A proline, in a loop leading into a strand, marked the site that this antibody Fv was modelled against on an ABM domain-containing protein from Kutzneria. All structures and binding effects here were predicted by computation, and none is an experimental finding.

The target sequence: MILTIAEIRVRPGCDEAFVAAHRDGAGRILATPGCRSARLTRSVEDPDRFLVISEWDCPLPHEEHLSGWSAVVGEYLQAPAVVEHHTQVLHHRGEI

The starting Fv: VH: QVQLVQSGAEVKKPGASVKVSCKASGYTVTSSAFHWVRQAPGQGLEWMGRITFKYGKTKYAPRLQDRVTMTRDTSTSTVYMELSSLRSEDTAVYYCASEKGDDEYWGQGTTVTVSS VL: DVVMTQSPLSLPVTLGQPASISCKSSQSVLDSSGISFLNWFQQRPGQSPRRLIYQASKRAPGVPDRFSGSGSGTDFTLKISRVEAEDVGVYYCLQVGPDYELFGQGTRLEIK

This is the structural model for those sequences.
Amino acid sequence: MILTIAEIRVRPGCDEAFVAAHRDGAGRILATPGCRSARLTRSVEDPDRFLVISEWDCPLPHEEHLSGWSAVVGEYLQAPAVVEHHTQVLHHRGEI
Amino acid sequence: QVQLVQSGAEVKKPGASVKVSCKASGYTVTSSAFHWVRQAPGQGLEWMGRITFKYGKTKYAPRLQDRVTMTRDTSTSTVYMELSSLRSEDTAVYYCASEKGDDEYWGQGTTVTVSS
Amino acid sequence: DVVMTQSPLSLPVTLGQPASISCKSSQSVLDSSGISFLNWFQQRPGQSPRRLIYQASKRAPGVPDRFSGSGSGTDFTLKISRVEAEDVGVYYCLQVGPDYELFGQGTRLEIK
């Protein structure tokens, strides 16, 4: 299982429009073979900075997934995404 | 209506620091990012860095990262650029530019002259 | 280091004729998303710069439709379909990267 972390910088003032458009973008990511999950997080310190965090069955997902996602969110992007791929080493879950 | 007004011209000696201000008015600056761009005499434009207004997050050009600091004052809608350890090569016009949505506004420029 | 190279550096043009300015990046790795983060700016004599084009081909608000941008990867072009007297100035491309931005060296447009 691969965890993909994509850092997204949106155009100043376009954060809410990006979030609205990403609802369709998330669907395109989830529809990609091997995708287990996708979440969007927004930086508290920099509201124009987001992470798309997704889980994959493949060792490395194909970059072609960006073209489908960028078709719906592209107008709101400020800069190229910075993408890293991680394997999970430890996962601890809190219990009540 | 919308204005970016920069501080006045400065003359400095090598090794000194300069701090240029850029005051925004006529629009809501909160979600804006501000860029600093300089232009040496007869030369092209050089991007120095940017600062987000709301939380003051910065990115700097690698060549200047050791010497440049950008800050903002939310109470006065003002951003600042400070360049330290000045050299004669830092002689330039310094511009601030505000980016918000599709809109981009520029200050009038501030001339900084570094001479011994 | 990434280098942004513009050509020509000086461009004399007859009024009413088209003009074309090229911008080439030394690296193409940042264009994998299908979006080119390249802007074009105009600086008229004695004035601050003004953005004309963003994301390679989108005109900024208030920019006349005689200005158009095209290209992808490493090669980009700004075109002026019919040059007017007010178009005199220096034109810059700007590549927006994840961490920093980088201007081309500029192209001076003059009326001959």

HC and LC mark the antibody's heavy and light chains, and residues without a prefix belong to the target. Numbering is sequential along each chain. At the start, the LC lay over that proline, P80, and its neighbours, while the HC covered the loops from R11 to G13 and E45 to P47.

## LC S33N and LC F37L

For LC S33N with LC F37L, the model expected binding to fall sharply. In CDR-L1, LC S33 had made a backbone hydrogen bond with S70, and LC F37 had rested against L77, Q78, A79 and P80. The mutant could not be placed reliably, and either edit might have been responsible.

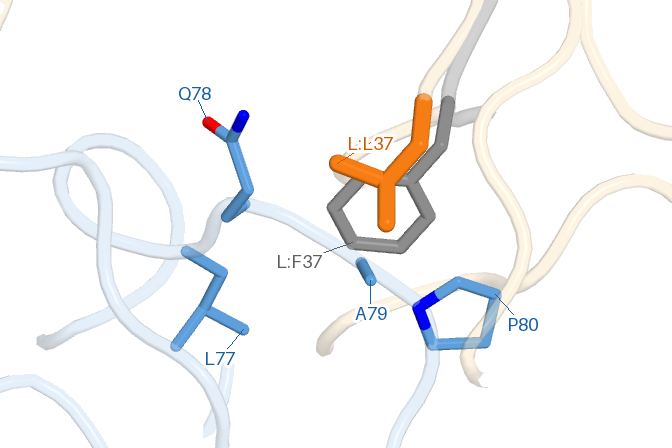
LC F37L overlaid on the starting pose beside L77 to P80, with the old side chain gray, the new one orange and the target blue. These views use one predicted model apiece and draw its polar contacts as dashes; the description keeps to bonds found in a majority of the models.

## LC G97F

LC G97F appeared to improve predicted binding and was carried forward. Like the glycine, this CDR-L3 phenylalanine only grazed R9, A79 and P80, but LC V29 now reached P80. The benefit may have been indirect, through the way the LC loops settled around the proline.

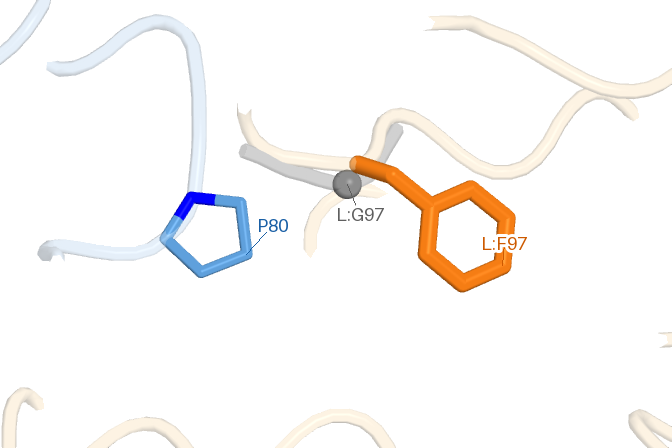
LC G97F beside P80.

## LC F97S

LC F97S disfavored binding in the model. Serine kept a glancing contact with A79 and P80 and no longer brushed R9. Such small changes explained little, but with glycine and serine both trailing phenylalanine, I inferred that bulk helped here.

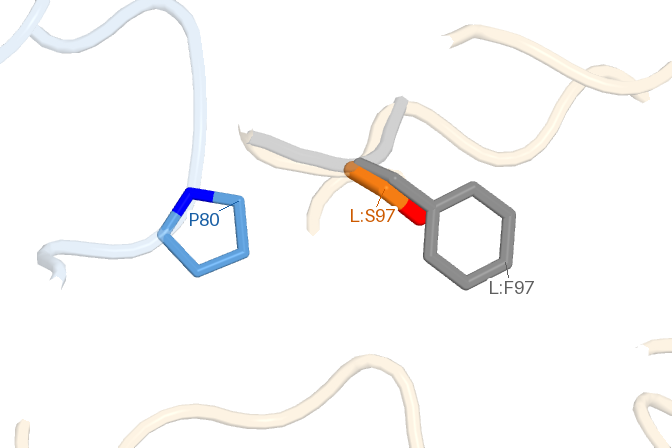
LC F97S beside P80.

## LC P98L

The predicted effect of LC P98L was much weaker binding. The CDR-L3 proline had sat against P80 and V82, and with leucine there was no dependable pose. Leucine is also nonpolar, so the proline's compact ring or its restraint on the backbone probably mattered.

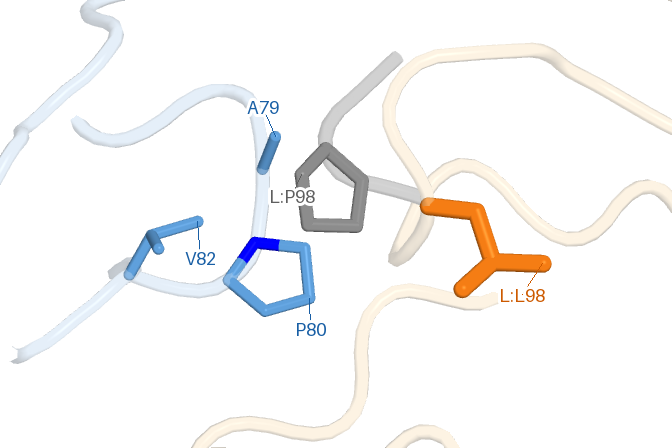
LC P98L overlaid on the earlier pose beside A79, P80 and V82.

## HC E99I and LC F37H

With HC E99I and LC F37H together, predicted binding went far down. HC E99, in CDR-H3, had touched P12 and hydrogen-bonded to Q78, a bond that an isoleucine side chain cannot make. Histidine put a smaller, more polar ring where LC F37 had met L77 to P80. The complex was too uncertain to read, and the two effects could not be separated.

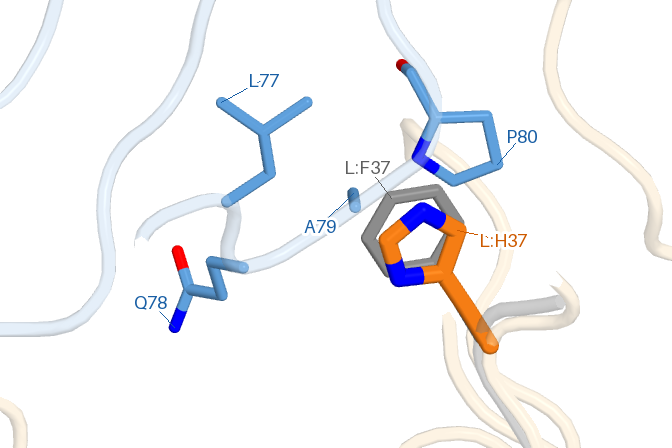
LC F37H with L77, Q78, A79 and P80.

## LC F37M

The LC F37M mutant was predicted to lose much of its affinity. Methionine still reached L77, Q78, A79 and P80, so the contacts alone did not explain the drop. Presumably a flexible chain fitted this stretch less well than a flat, rigid ring.

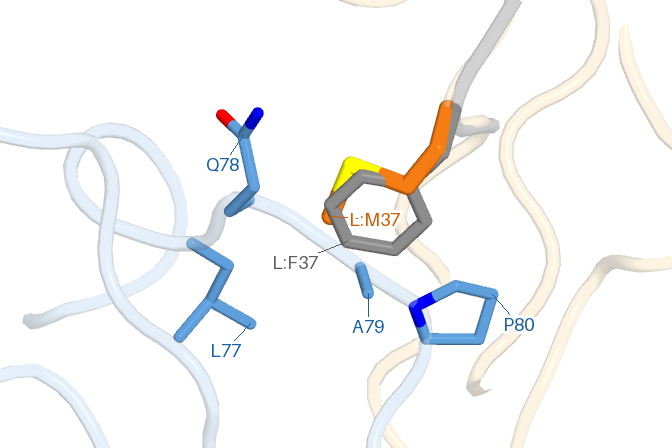
LC F37M with L77, Q78, A79 and P80.

## LC F37L

For LC F37L alone, the model expected binding to fall steeply, and it found no convincing pose to replace the phenylalanine's fit along L77 to P80. This edit could thus have sufficed to sink the first mutant. Together with methionine, it suggested that hydrophobicity was not enough at this position.

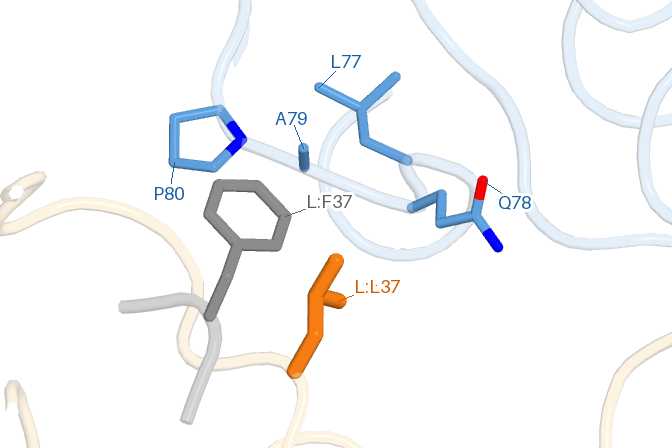
LC F37L with L77, Q78, A79 and P80.

## HC G101Y

HC G101Y appeared to leave predicted binding about unchanged. The CDR-H3 backbone kept its hydrogen bonds to R11 and P12, while the tyrosine lay against R11, C14 and Y76 and hydrogen-bonded to E75. There was room for a ring, but the added contacts brought no clear return, and glycine stayed.

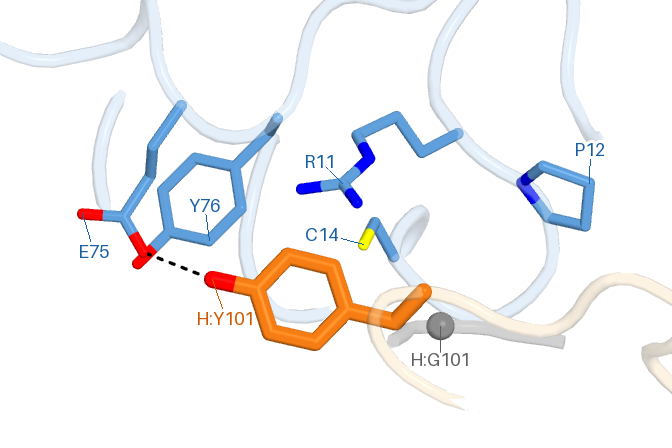
HC G101Y among R11, P12, C14, E75 and Y76.

## LC P98Y

LC P98Y strongly disfavored binding in the model. As with leucine, the proline's fit against P80 and V82 gave way to a complex that could not be trusted. Aliphatic and aromatic replacements had now both fared badly, which pointed to the shape of proline itself.

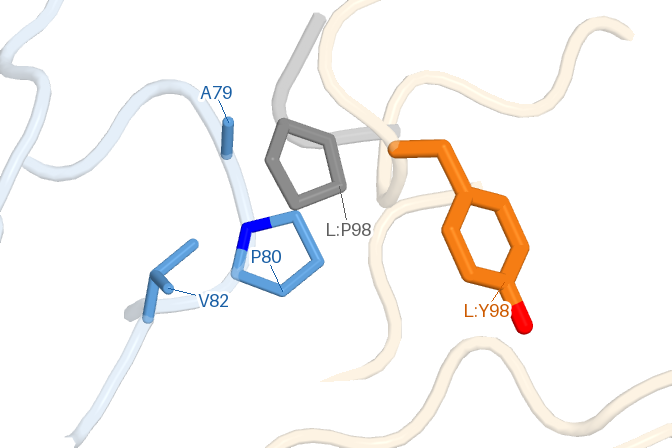
LC P98Y overlaid on the earlier pose beside A79, P80 and V82.

## HC D102R

The predicted effect of HC D102R was weaker binding. This CDR-H3 position traded a salt bridge with R11 for one with E75, and LC V29 slipped off P80. A long, positive side chain near R11 may have been unwelcome despite finding an acidic partner.

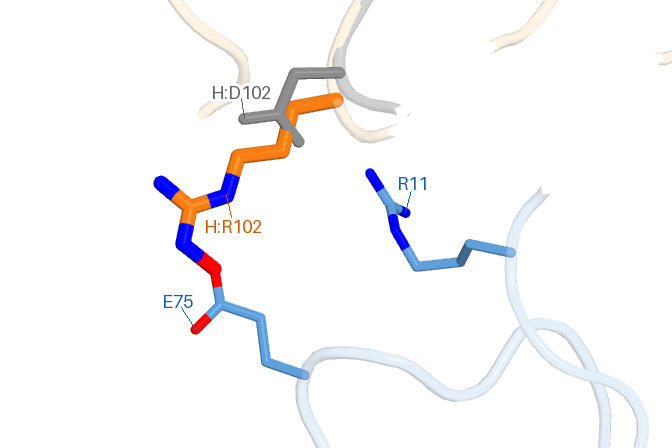
HC D102R with R11 and E75.

## HC S31A

With HC S31A, predicted binding stayed put, and the edit was not kept. This CDR-H1 residue hydrogen-bonded to G13 from backbone to backbone both before and after, so the serine hydroxyl seemed dispensable.

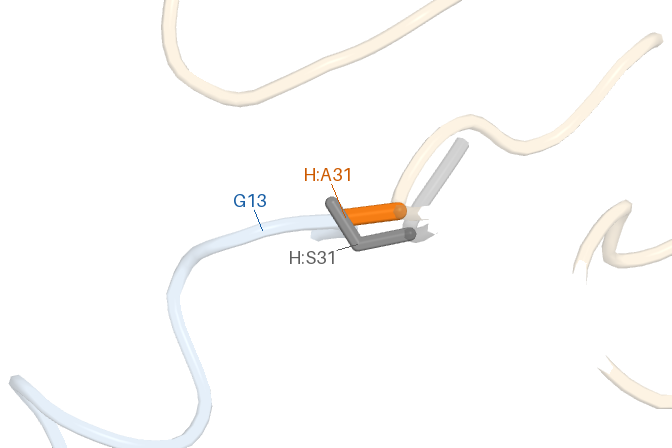
HC S31A beside G13.

## LC S32V

The LC S32V mutant was predicted to gain affinity and became the best design so far. Serine in this CDR-L1 position had leaned on E63, whereas valine met L66 and V83. A small, branched hydrocarbon suits such nonpolar neighbours, and covering them probably supplied the gain.

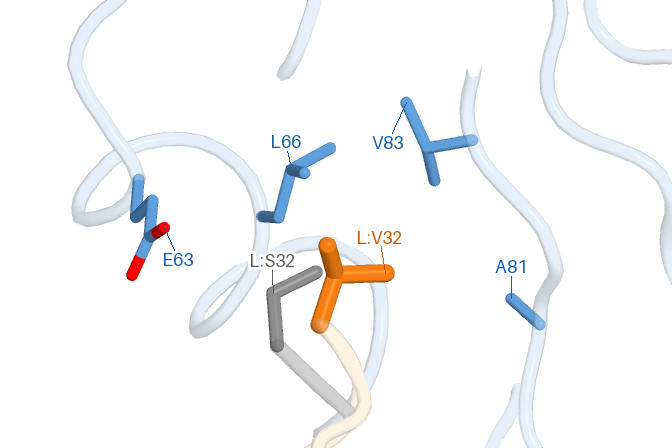
LC S32V among E63, L66, A81 and V83.

## HC R50E

For HC R50E, the model expected binding to hold roughly steady. The CDR-H2 arginine had sat close to the like-charged R9, and glutamate turned that encounter into a salt bridge. However, HC K59 now lay near R9, perhaps offsetting the benefit. The edit was left behind.

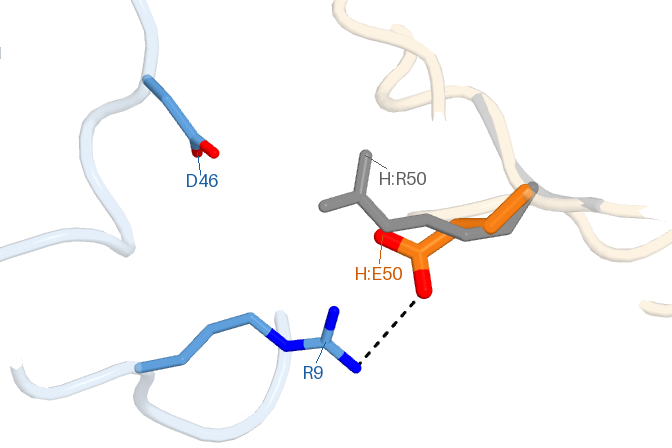
HC R50E with R9 and D46.

## LC D31Y and LC S33R

LC D31Y with LC S33R appeared to impair predicted binding. In CDR-L1, LC D31 had touched P80 and hydrogen-bonded to the A81 backbone, but tyrosine only skimmed P80. Arginine lost the backbone hydrogen bond to S70. LC V32 shifted from L66 to S70, LC V29 left P80, HC Y55 left E45, and HC K59 approached R9. The larger side chains may have unseated the loop, though neither was tested alone.

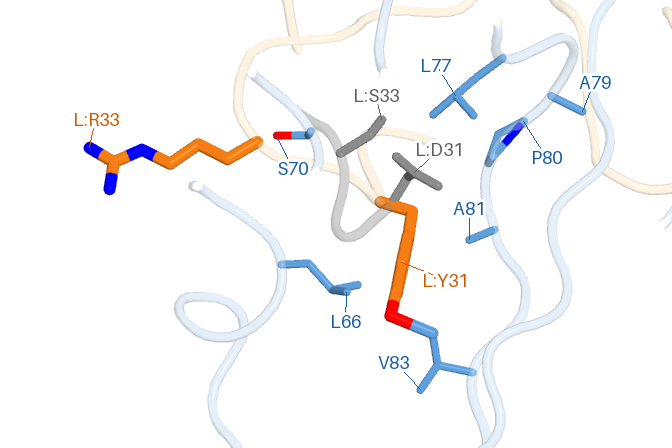
LC D31Y and LC S33R with L66, S70, L77, A79, P80, A81 and V83.

## HC T52K and LC S33T

HC T52K with LC S33T favored binding in the model, and both were carried forward. In CDR-H2, threonine had scarcely reached D46, while lysine formed salt bridges with D46 and D48. That came with HC K52 and HC K59 lying near the positive R9, and with HC K57 leaving D46. LC T33 kept the backbone hydrogen bond to S70 and, with its extra methyl group, nestled against W69 and S70. Both changes made chemical sense, but the credit could not be divided.

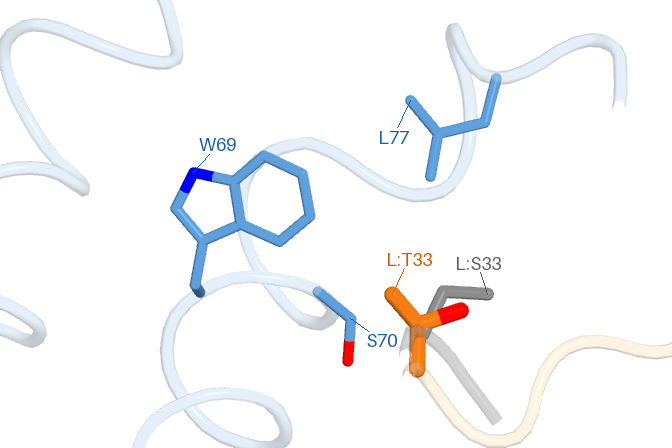
LC S33T with W69, S70 and L77.

## HC S31D

The predicted effect of HC S31D was neither stronger nor weaker binding, and serine stayed. The backbone bond to G13 persisted, while HC K57 regained D46 and HC Y55 lost E45. As with alanine, the side chain seemed to matter little.

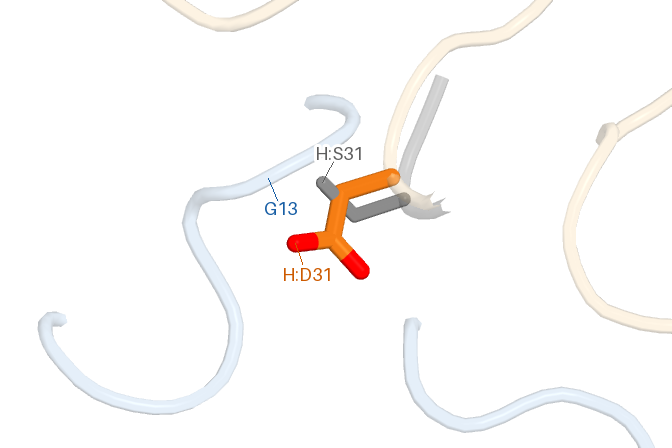
HC S31D beside G13.

## HC D102L

With HC D102L, predicted binding stayed about level, and the edit was not adopted. Leucine lay against R11 in place of the salt bridge. HC G101 lost its backbone bond to R11, but the positive LC framework residue R51 was no longer close to that arginine. These changes may have cancelled. An acid was evidently optional here, so the trouble with HC D102R more likely came from what arginine introduced.

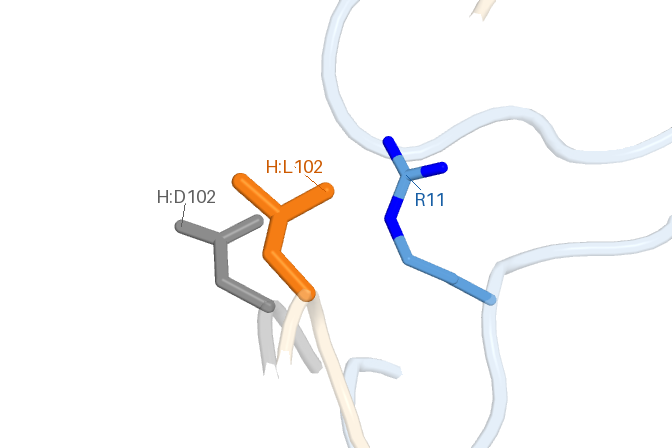
HC D102L beside R11.

## LC I35Q

The LC I35Q mutant was predicted to lose affinity. Both side chains at this CDR-L1 position contacted G74, so the contacts gave no direct explanation. Glycine leaves the helix surface open, and a nonpolar isoleucine may have covered it better than a flexible, polar glutamine.

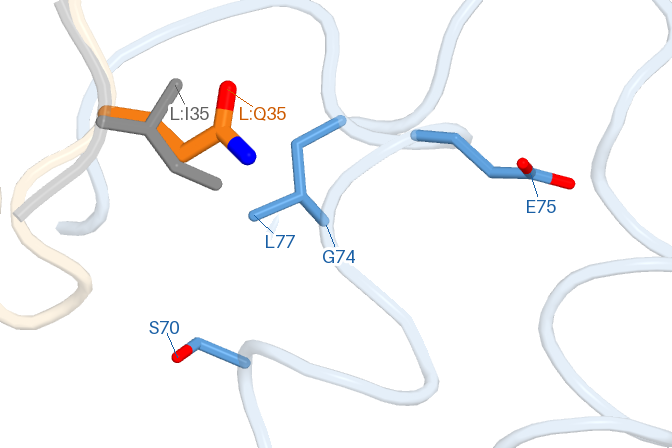
LC I35Q with S70, G74, E75 and L77.

## What the target wanted

The best design overall carried HC T52K, LC S32V, LC S33T and LC G97F. It was predicted to bind far better than the start, with a confidently modelled interface.

The final Fv: VH: QVQLVQSGAEVKKPGASVKVSCKASGYTVTSSAFHWVRQAPGQGLEWMGRIKFKYGKTKYAPRLQDRVTMTRDTSTSTVYMELSSLRSEDTAVYYCASEKGDDEYWGQGTTVTVSS VL: DVVMTQSPLSLPVTLGQPASISCKSSQSVLDVTGISFLNWFQQRPGQSPRRLIYQASKRAPGVPDRFSGSGSGTDFTLKISRVEAEDVGVYYCLQVFPDYELFGQGTRLEIK

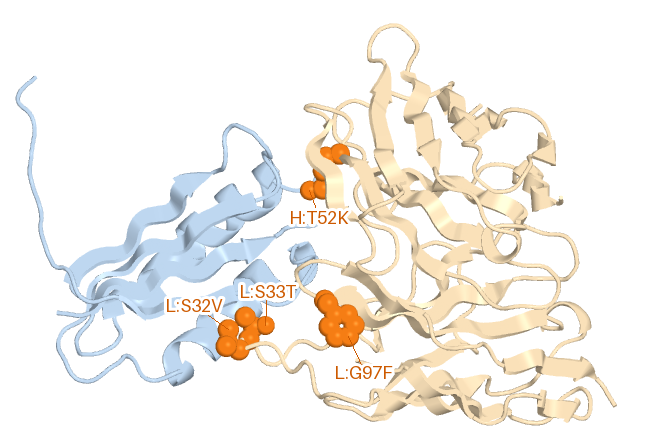
The final complex, with the target pale blue, the Fv pale orange and the side chains that differ from the start as orange spheres.

Above all, the predictions favored a close fit around the stretch from L77 to V82, with phenylalanine at LC 37 and proline at LC 98. They preferred a bulky ring at LC 97, although it made little direct contact. Along the helical surface they favored branched side chains: valine at LC 32 against L66, and isoleucine at LC 35 over G74. Threonine at LC 33 against W69 and S70, and lysine at HC 52 facing D46 and D48, were favored as a pair. The hydrogen bonds from LC D31 to A81 and HC E99 to Q78 seemed worth keeping, though neither residue was changed alone.

The HC offered more freedom. HC 31 and HC 101 bonded through their backbones and tolerated the side chains tried, and salt bridges from HC 50 to R9 or HC 102 to R11 gave no clear advantage. The predictions argued against replacing LC F37 or LC P98, even with other hydrophobic residues, and against serine at LC 97, glutamine at LC 35, arginine at HC 102, and large side chains at LC 31 and LC 33 together.